The site on this target, a GDSL-type esterase/lipase family protein from Niallia, poses a mixed chemical problem. A strand edge offers backbone hydrogen bonds, while the neighboring helices present aliphatic and aromatic surfaces interspersed with charges.

Target sequence: MVQLIDPDKAILITPAPVDETLQFARTNEVLARYANAVKEVANETGAYFIDFYTEMLSLEDYQKKLKGIHNDGLHFGEEGYAILVDLLVKKLHEI

Starting minibinder: SPKPTEEELAIARKNFELARKALNNPDVKVNEEEFELFKKAAEKYIDLFREKAPIFVIAGPDGARIFNFSPENDRAFEIPN

Structure prediction before any mutation:
Amino acid sequence: MVQLIDPDKAILITPAPVDETLQFARTNEVLARYANAVKEVANETGAYFIDFYTEMLSLEDYQKKLKGIHNDGLHFGEEGYAILVDLLVKKLHEI
Amino acid sequence: SPKPTEEELAIARKNFELARKALNNPDVKVNEEEFELFKKAAEKYIDLFREKAPIFVIAGPDGARIFNFSPENDRAFEIPN
Repeated sequence: MVQLIDPDKAILITPAPVDETLQFARTNEVLARYANAVKEVANETGAYFIDFYTEMLSLEDYQKKLKGIHNDGLHFGEEGYAILVDLLVKKLHEI
Repeated sequence: SPKPTEEELAIARKNFELARKALNNPDVKVNEEEFELFKKAAEKYIDLFREKAPIFVIAGPDGARIFNFSPENDRAFEIPN
């Protein structure tokens, strides 16, 4: 018997913005639209939501802060995860 | 705030549904390196995560990265699109 996890046990997090000078698979225009798609899914399902895209764009040197061990724009490094954890903690204290 | 396309919405819905199912699937490949990076950053807050919402889904157009801090299922994995 396969059960879906309850959405209220989950936080949906948007993709981070990318450095368009380093990779060509996605643009920030596409990612901004997709971040809004994630927001709509959170609203539809009742999952919590963090707009990581917008939060990261507000930071100085966000590309450097996100740079990860694979340098692929998808996997974060230590600083990127520290920022995400701070956002998660802030969100969970609001719940 | 640009409006997502219907295709982007469909992908986001599918990826969250797959993430919700994959948490209980023993065949899902575990991403140990990424889990340890997240866990190191999060270590002093793990009890808070477990109390409130232990499942985090970084949802992208190419797939999702899922981190589960539930006591019985500490794992991280990806669902490719």

All structures and effects on binding are a computational model's estimates, not measurements. The binder's first strand pairs with target K9, I11 and I13, with binder helices on either side. Each variant carries mutations in the binder and is compared with the template, the best design up to that point.

Relative to the template, E33I+A53D+V57F+R65L makes the predicted interaction neither stronger nor weaker. Binder F57 keeps the strand pairing and adds packing on target A10. Position 65 gives up its hydrogen bond to target L74, and positions 33 and 53 lose steady contact, so these interactions may be dispensable or offset.

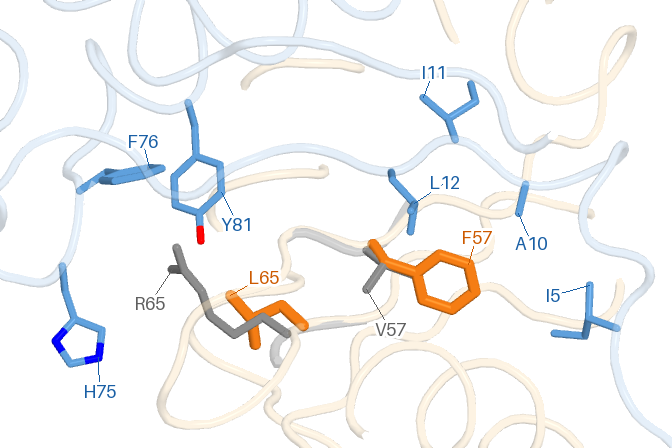
V57F and R65L near target A10, L12, H75 and Y81, with old side chains gray, new ones orange and target residues blue. Here and below, any dashes link polar atoms that lie close in one sampled model; the description keeps to bonds found in a majority of the models.

The mutations R20F+P54D+I55Y+V57L bring a decline in predicted binding. Binder D54 gains a salt bridge to target K9, but positions 55 and 57 lose their backbone pairing and F20 loses the hydrogen bonds to target I5. New side-chain contacts apparently cannot replace this backbone network.

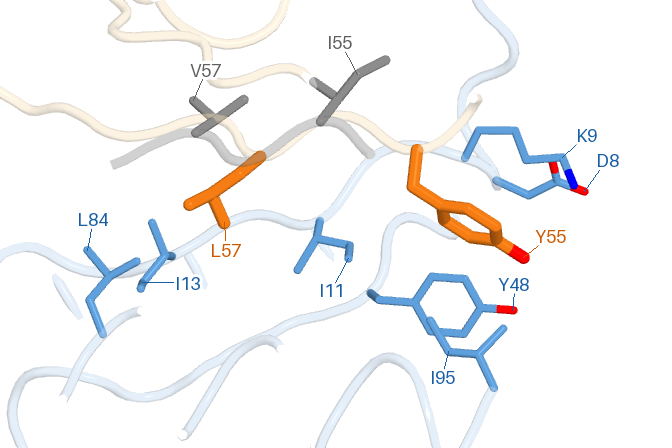
I55Y and V57L near target K9, I11, I13 and Y48, with the old binder laid onto the new pose.

When R13N+E34D+Y45W+E78A is applied, contact with the target should weaken. Binder N13 lacks the salt bridge to target E44, and A78 cannot hydrogen-bond to target H75. The shorter D34 still bonds to target Y81 but packs less, while W45 trades target V85 for H93. Any of these losses could contribute.

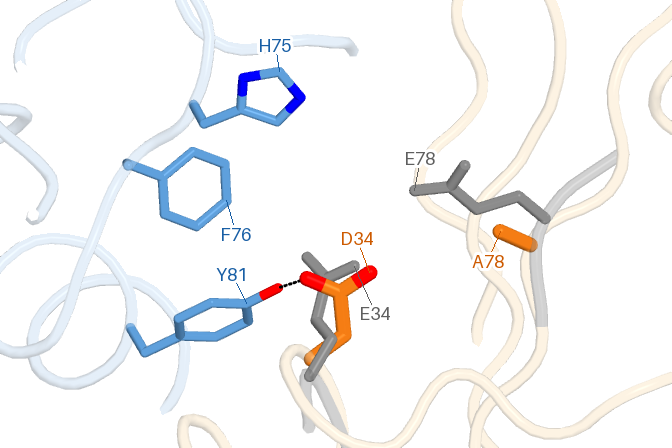
E34D and E78A near target H75, F76 and Y81.

With I55L+F56V, the binder is predicted to hold the target more tightly. Binder L55 retains the strand pairing and packs on target I5 and A10, while V56 touches target I13 instead of I11 and keeps L88. Valine favors strands and may fit more easily here, although neither mutation is isolated. This variant becomes the template.

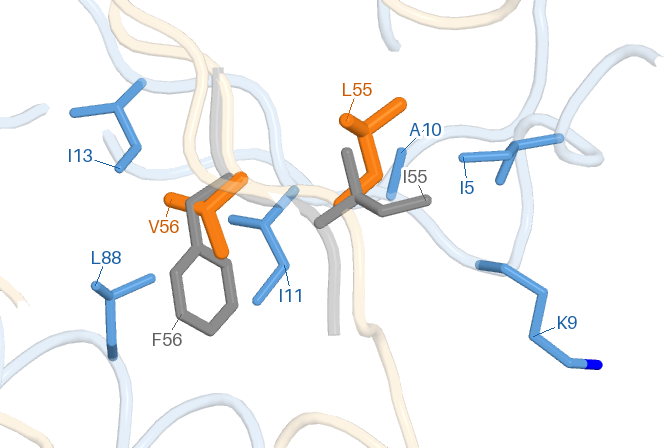
I55L and F56V near target I5, A10, I11, I13 and L88.

Predicted binding with F38I+V56A holds. Binder I38 keeps target Y81 and V85 but loses L88, and A56 only grazes the residues that valine packed against. This patch seems to tolerate smaller nonpolar side chains.

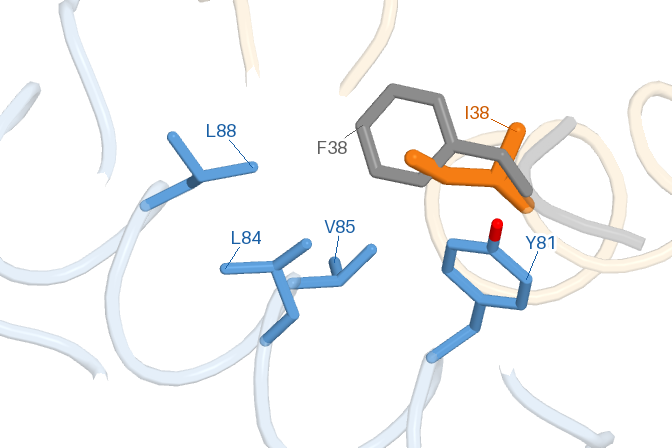
F38I near target Y81, L84, V85 and L88.

After S1Y+I11V+F38Y+A59F, modelled binding deteriorates. Binder V11 and Y38 keep their partners, Y1 adds hydrogen bonds to target D51 and T54, and F59 adds packing on target L12 and Y34. Binder A12 loses its backbone bond to target Y34, but the contacts do not clearly explain the decline.

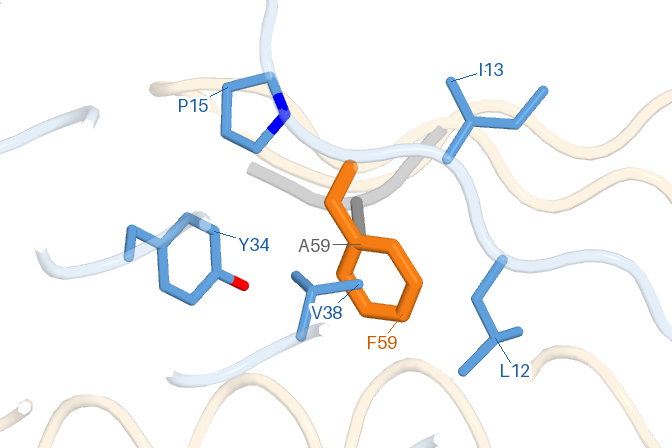
A59F near target L12, I13, Y34 and V38.

Compared with the template, P4G+R13E+A42L+F49I makes the predicted interaction much weaker, and no reliable binding arrangement emerges. In the template, binder P4 rests on target N36 and A37, R13 pairs with target E44, A42 touches target V85, and F49 covers target L88 and L92. Charge repulsion at position 13 is one plausible cause among several.

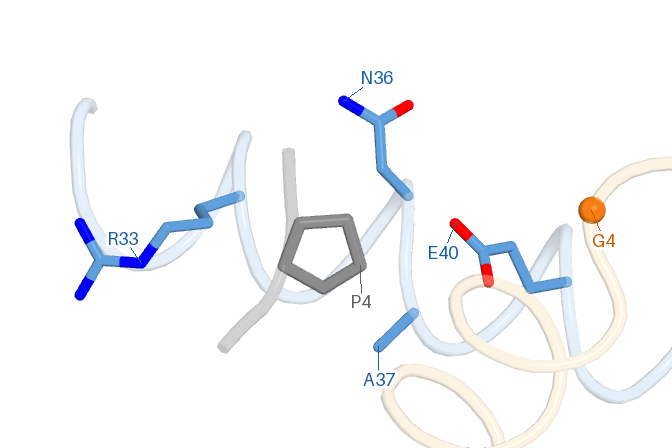
P4G near target N36, A37 and E40, with the variant laid onto the earlier design's pose.

Introducing E8L+A53N+G60E+R65Y leaves predicted binding essentially unchanged. Binder L8 still packs on target R33 and Y34 but forfeits the salt bridge to R33. Binder E60 gains one to target R26, possibly in compensation, while N53 and Y65 make only glancing contact.

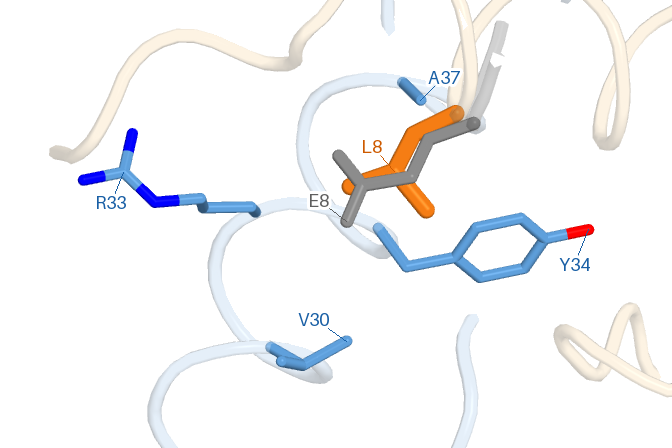
E8L near target R33, Y34 and A37.

When A12K+F49A+L55Q+G60F is applied, contact should weaken sharply. The binder shifts, and positions 12 and 60 lose their backbone bonds to target Y34. Binder A49 scarcely reaches target L92, and polar Q55 keeps the strand pairing but leaves target I5. Lost nonpolar packing and crowding by lysine are both plausible causes.

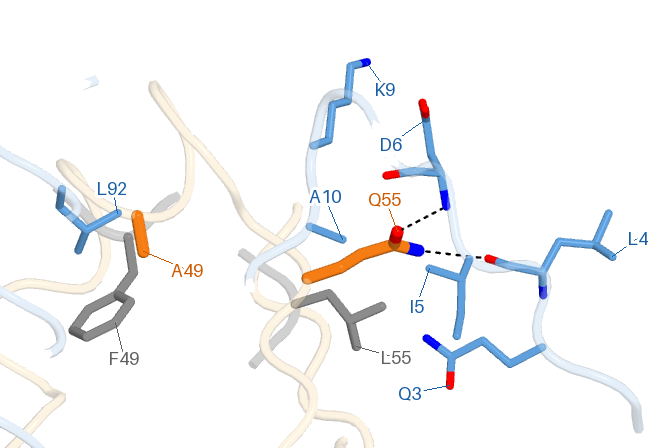
L55Q and F49A near target I5, D6, A10 and L92.

With G60T+R65K, the binder is expected to bind much as the template does. Binder T60 preserves the backbone bond to target Y34 and adds packing on target P15, whereas K65 leaves target L74 and H75. Position 60 evidently has room for a side chain.

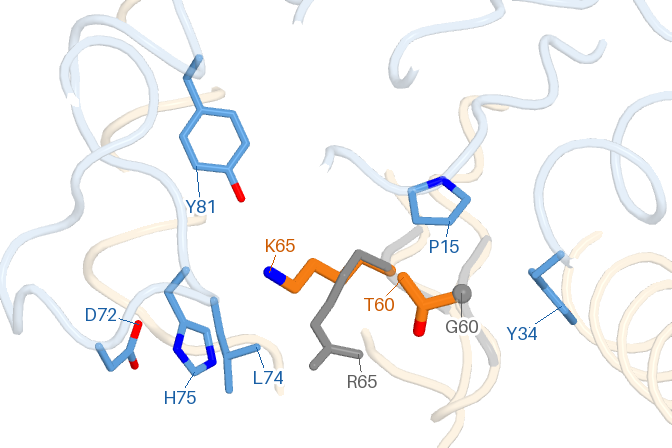
G60T and R65K near target P15, Y34, L74 and H75.

Computed binding with L9V+I11T stays level. Binder V9 keeps target A37 but loses E40, and T11 only brushes target Y34, on which binder A12 now packs. The lost contacts appear to be peripheral.

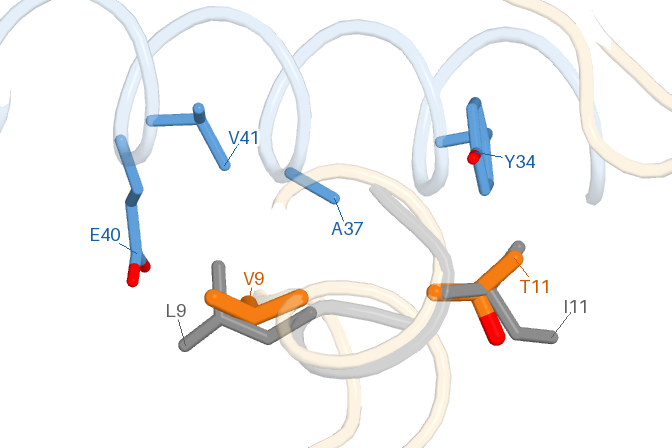
L9V and I11T near target Y34, A37 and E40.

After E8V+G60F, predicted binding remains comparable. Binder V8 keeps target Y34 but loses R33, while F60 packs on target P15 and R26 and retains its backbone bond. Phenylalanine at position 60 is therefore unlikely to explain the earlier large decline by itself.

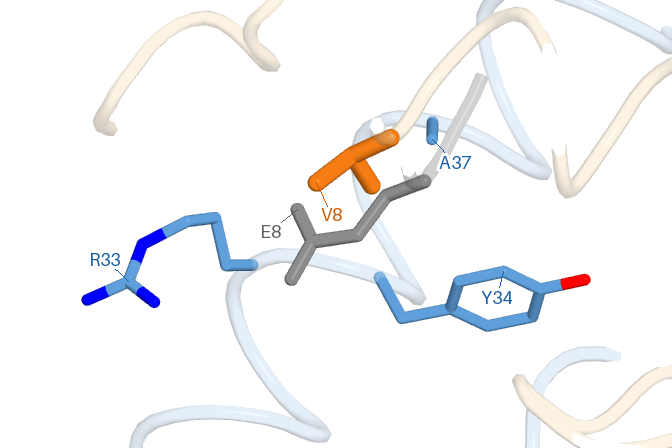
E8V near target R33, Y34 and A37.

Relative to the template, F16L+L55Y makes the predicted interaction weaker. Binder F16 spans a pocket formed by target P7, A10, L12, V41, T45 and A47, whereas leucine reaches only V41 and T45. Binder Y55 keeps its strand pairing, but R20 loses its backbone-to-backbone bond with target I5. An underfilled pocket is a likely factor, although the tyrosine may share responsibility.

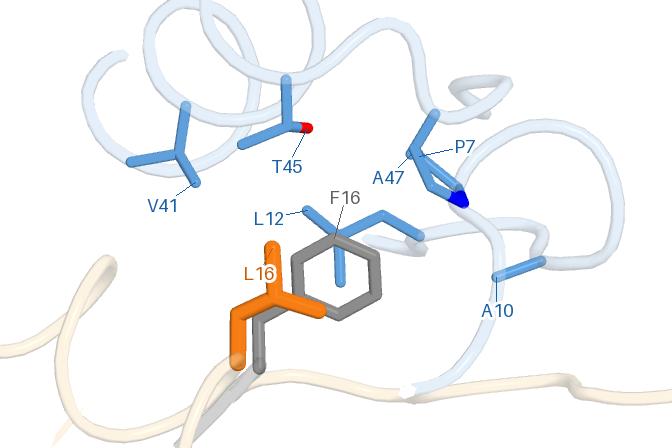
F16L near target P7, A10, L12, V41, T45 and A47.

The mutations A12F+R13K+R20E+R65Q bring a large decline in predicted binding. Binder K13 preserves the salt bridge to target E44 and Q65 bonds to target Y81, but E20 loses the hydrogen bonds to target I5. Binder F12 spreads onto target A37, V38 and V41, and its bulk may displace binder F16, which loses target P7 and A10.

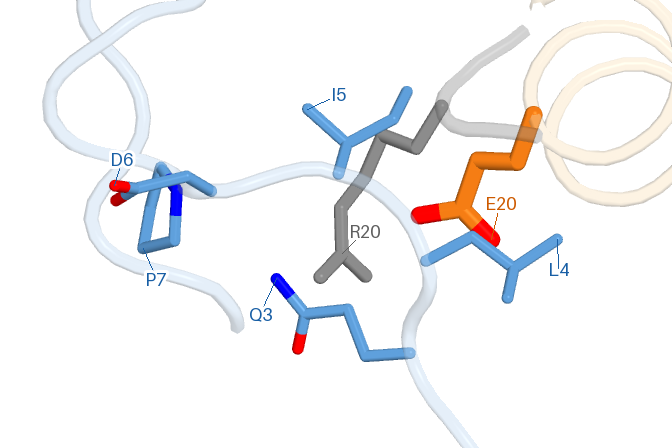
R20E near target L4, I5 and P7.

When K21G+A53G+A59T+G60T is applied, contact with the target should strengthen. Binder T59 keeps its backbone pairing with target I13 and adds packing and a hydrogen bond to target Y34, as binder N15 also bonds to that tyrosine. Binder T60 packs on target P15, G73 and L74, while both glycines make little contact. G60T was neutral alongside R65K, so T59 is a plausible but unproven source of the gain. This variant becomes the template.

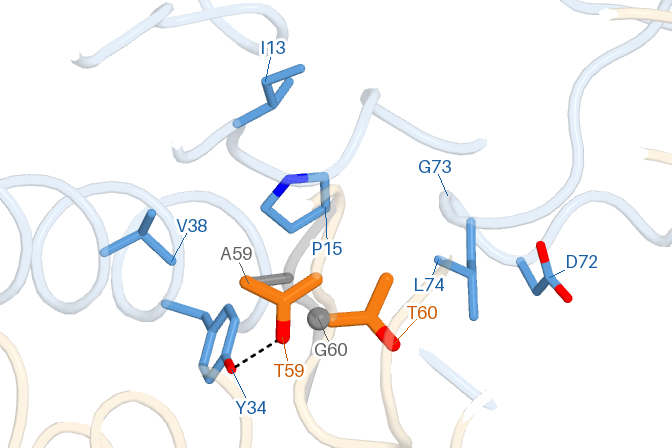
A59T and G60T near target I13, P15, Y34, G73 and L74.

With K52Y+V56A, the binder is predicted to hold the target more loosely. Binder Y52 still packs on target L92 but loses the hydrogen bond to the backbone of target I95, while A56 keeps target L88. Because V56A was tolerated in an earlier combination, replacing the lysine is the likelier cause.

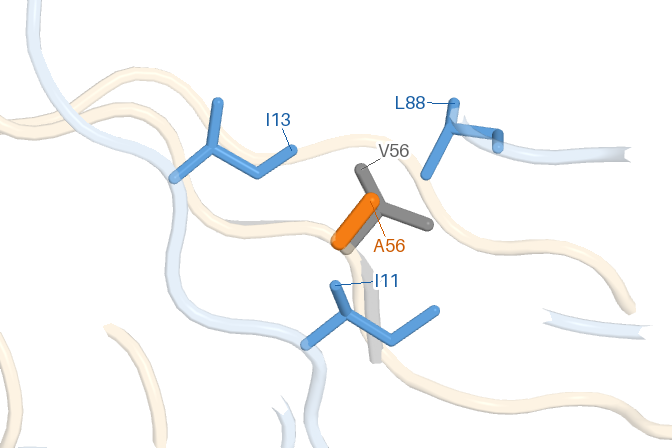
V56A near target I11, I13 and L88.

Predicted binding with A12R+T59V worsens. Valine resembles threonine in shape but lacks the hydroxyl, and the hydrogen bonds from binder positions 59 and 15 to target Y34 both disappear. This supports a role for the hydroxyl, although binder R12, which extends to target V38, may also crowd the helix.

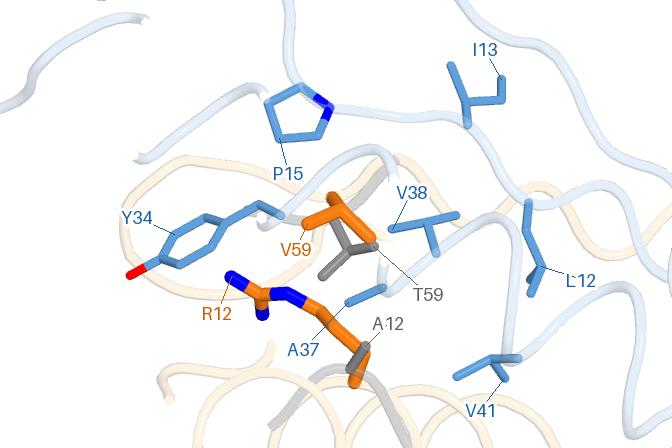
T59V and A12R near target I13, P15, Y34, A37 and V38.

After F16I+G21S+V57F+P61Q, modelled binding deteriorates markedly. Binder I16 retains only target L12 and V41, and R20 again loses its backbone-to-backbone bond with target I5. Binder Q61 leaves target R26, S21 has no steady partner, and F57 keeps the strand pairing. Since V57F was tolerated before, the poorly filled pocket at position 16 is the leading suspect.

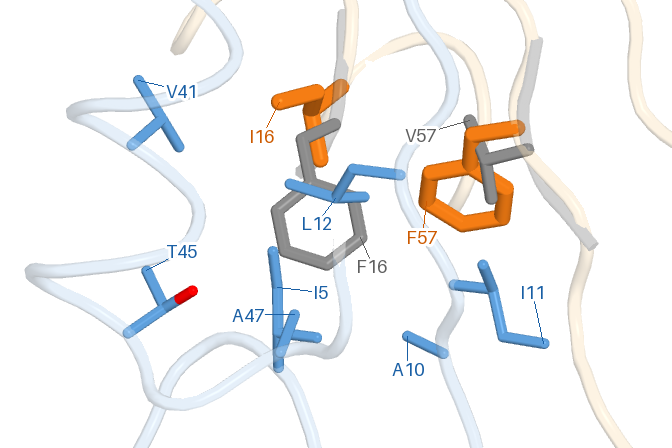
F16I and V57F near target A10, L12, V41, T45 and A47.

The best design overall carries K21G+A53G+I55L+F56V+A59T+G60T. It is predicted to bind far better than the starting design, and its interface is modelled with confidence.

Final sequence: SPKPTEEELAIARKNFELARGALNNPDVKVNEEEFELFKKAAEKYIDLFREKGPLVVITTPDGARIFNFSPENDRAFEIPN

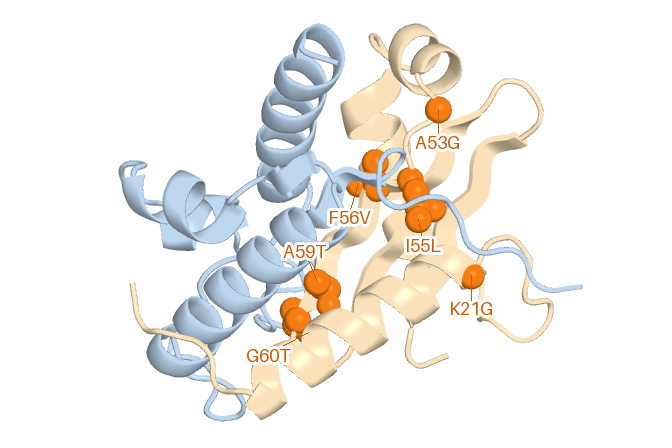
The final complex, with the target pale blue, the binder pale orange and side chains that differ from the start as orange spheres.

The predictions favor a binder whose positions 55, 57 and 59 pair with the backbone of target K9, I11 and I13, with leucine at 55, a compact nonpolar residue at 56, and threonine at 59 bonding to target Y34. On the binder's first helix they favor a small residue at 12, arginine at 13 facing target E44, phenylalanine at 16 filling the pocket around target L12 and V41, and arginine at 20 bonding to target I5. On the other flank they favor binder F49 against target L88 and L92, with K52 reaching the backbone of target I95.

Binder positions 8, 9, 11, 53, 60 and 65 appear more permissive. Bulk at 12 or 59, smaller side chains at 16 or 49, tyrosine or glutamine at 55, and loss of arginine at 13 or 20 all accompany weaker predicted binding and are best avoided, although each occurs only in combination with other mutations.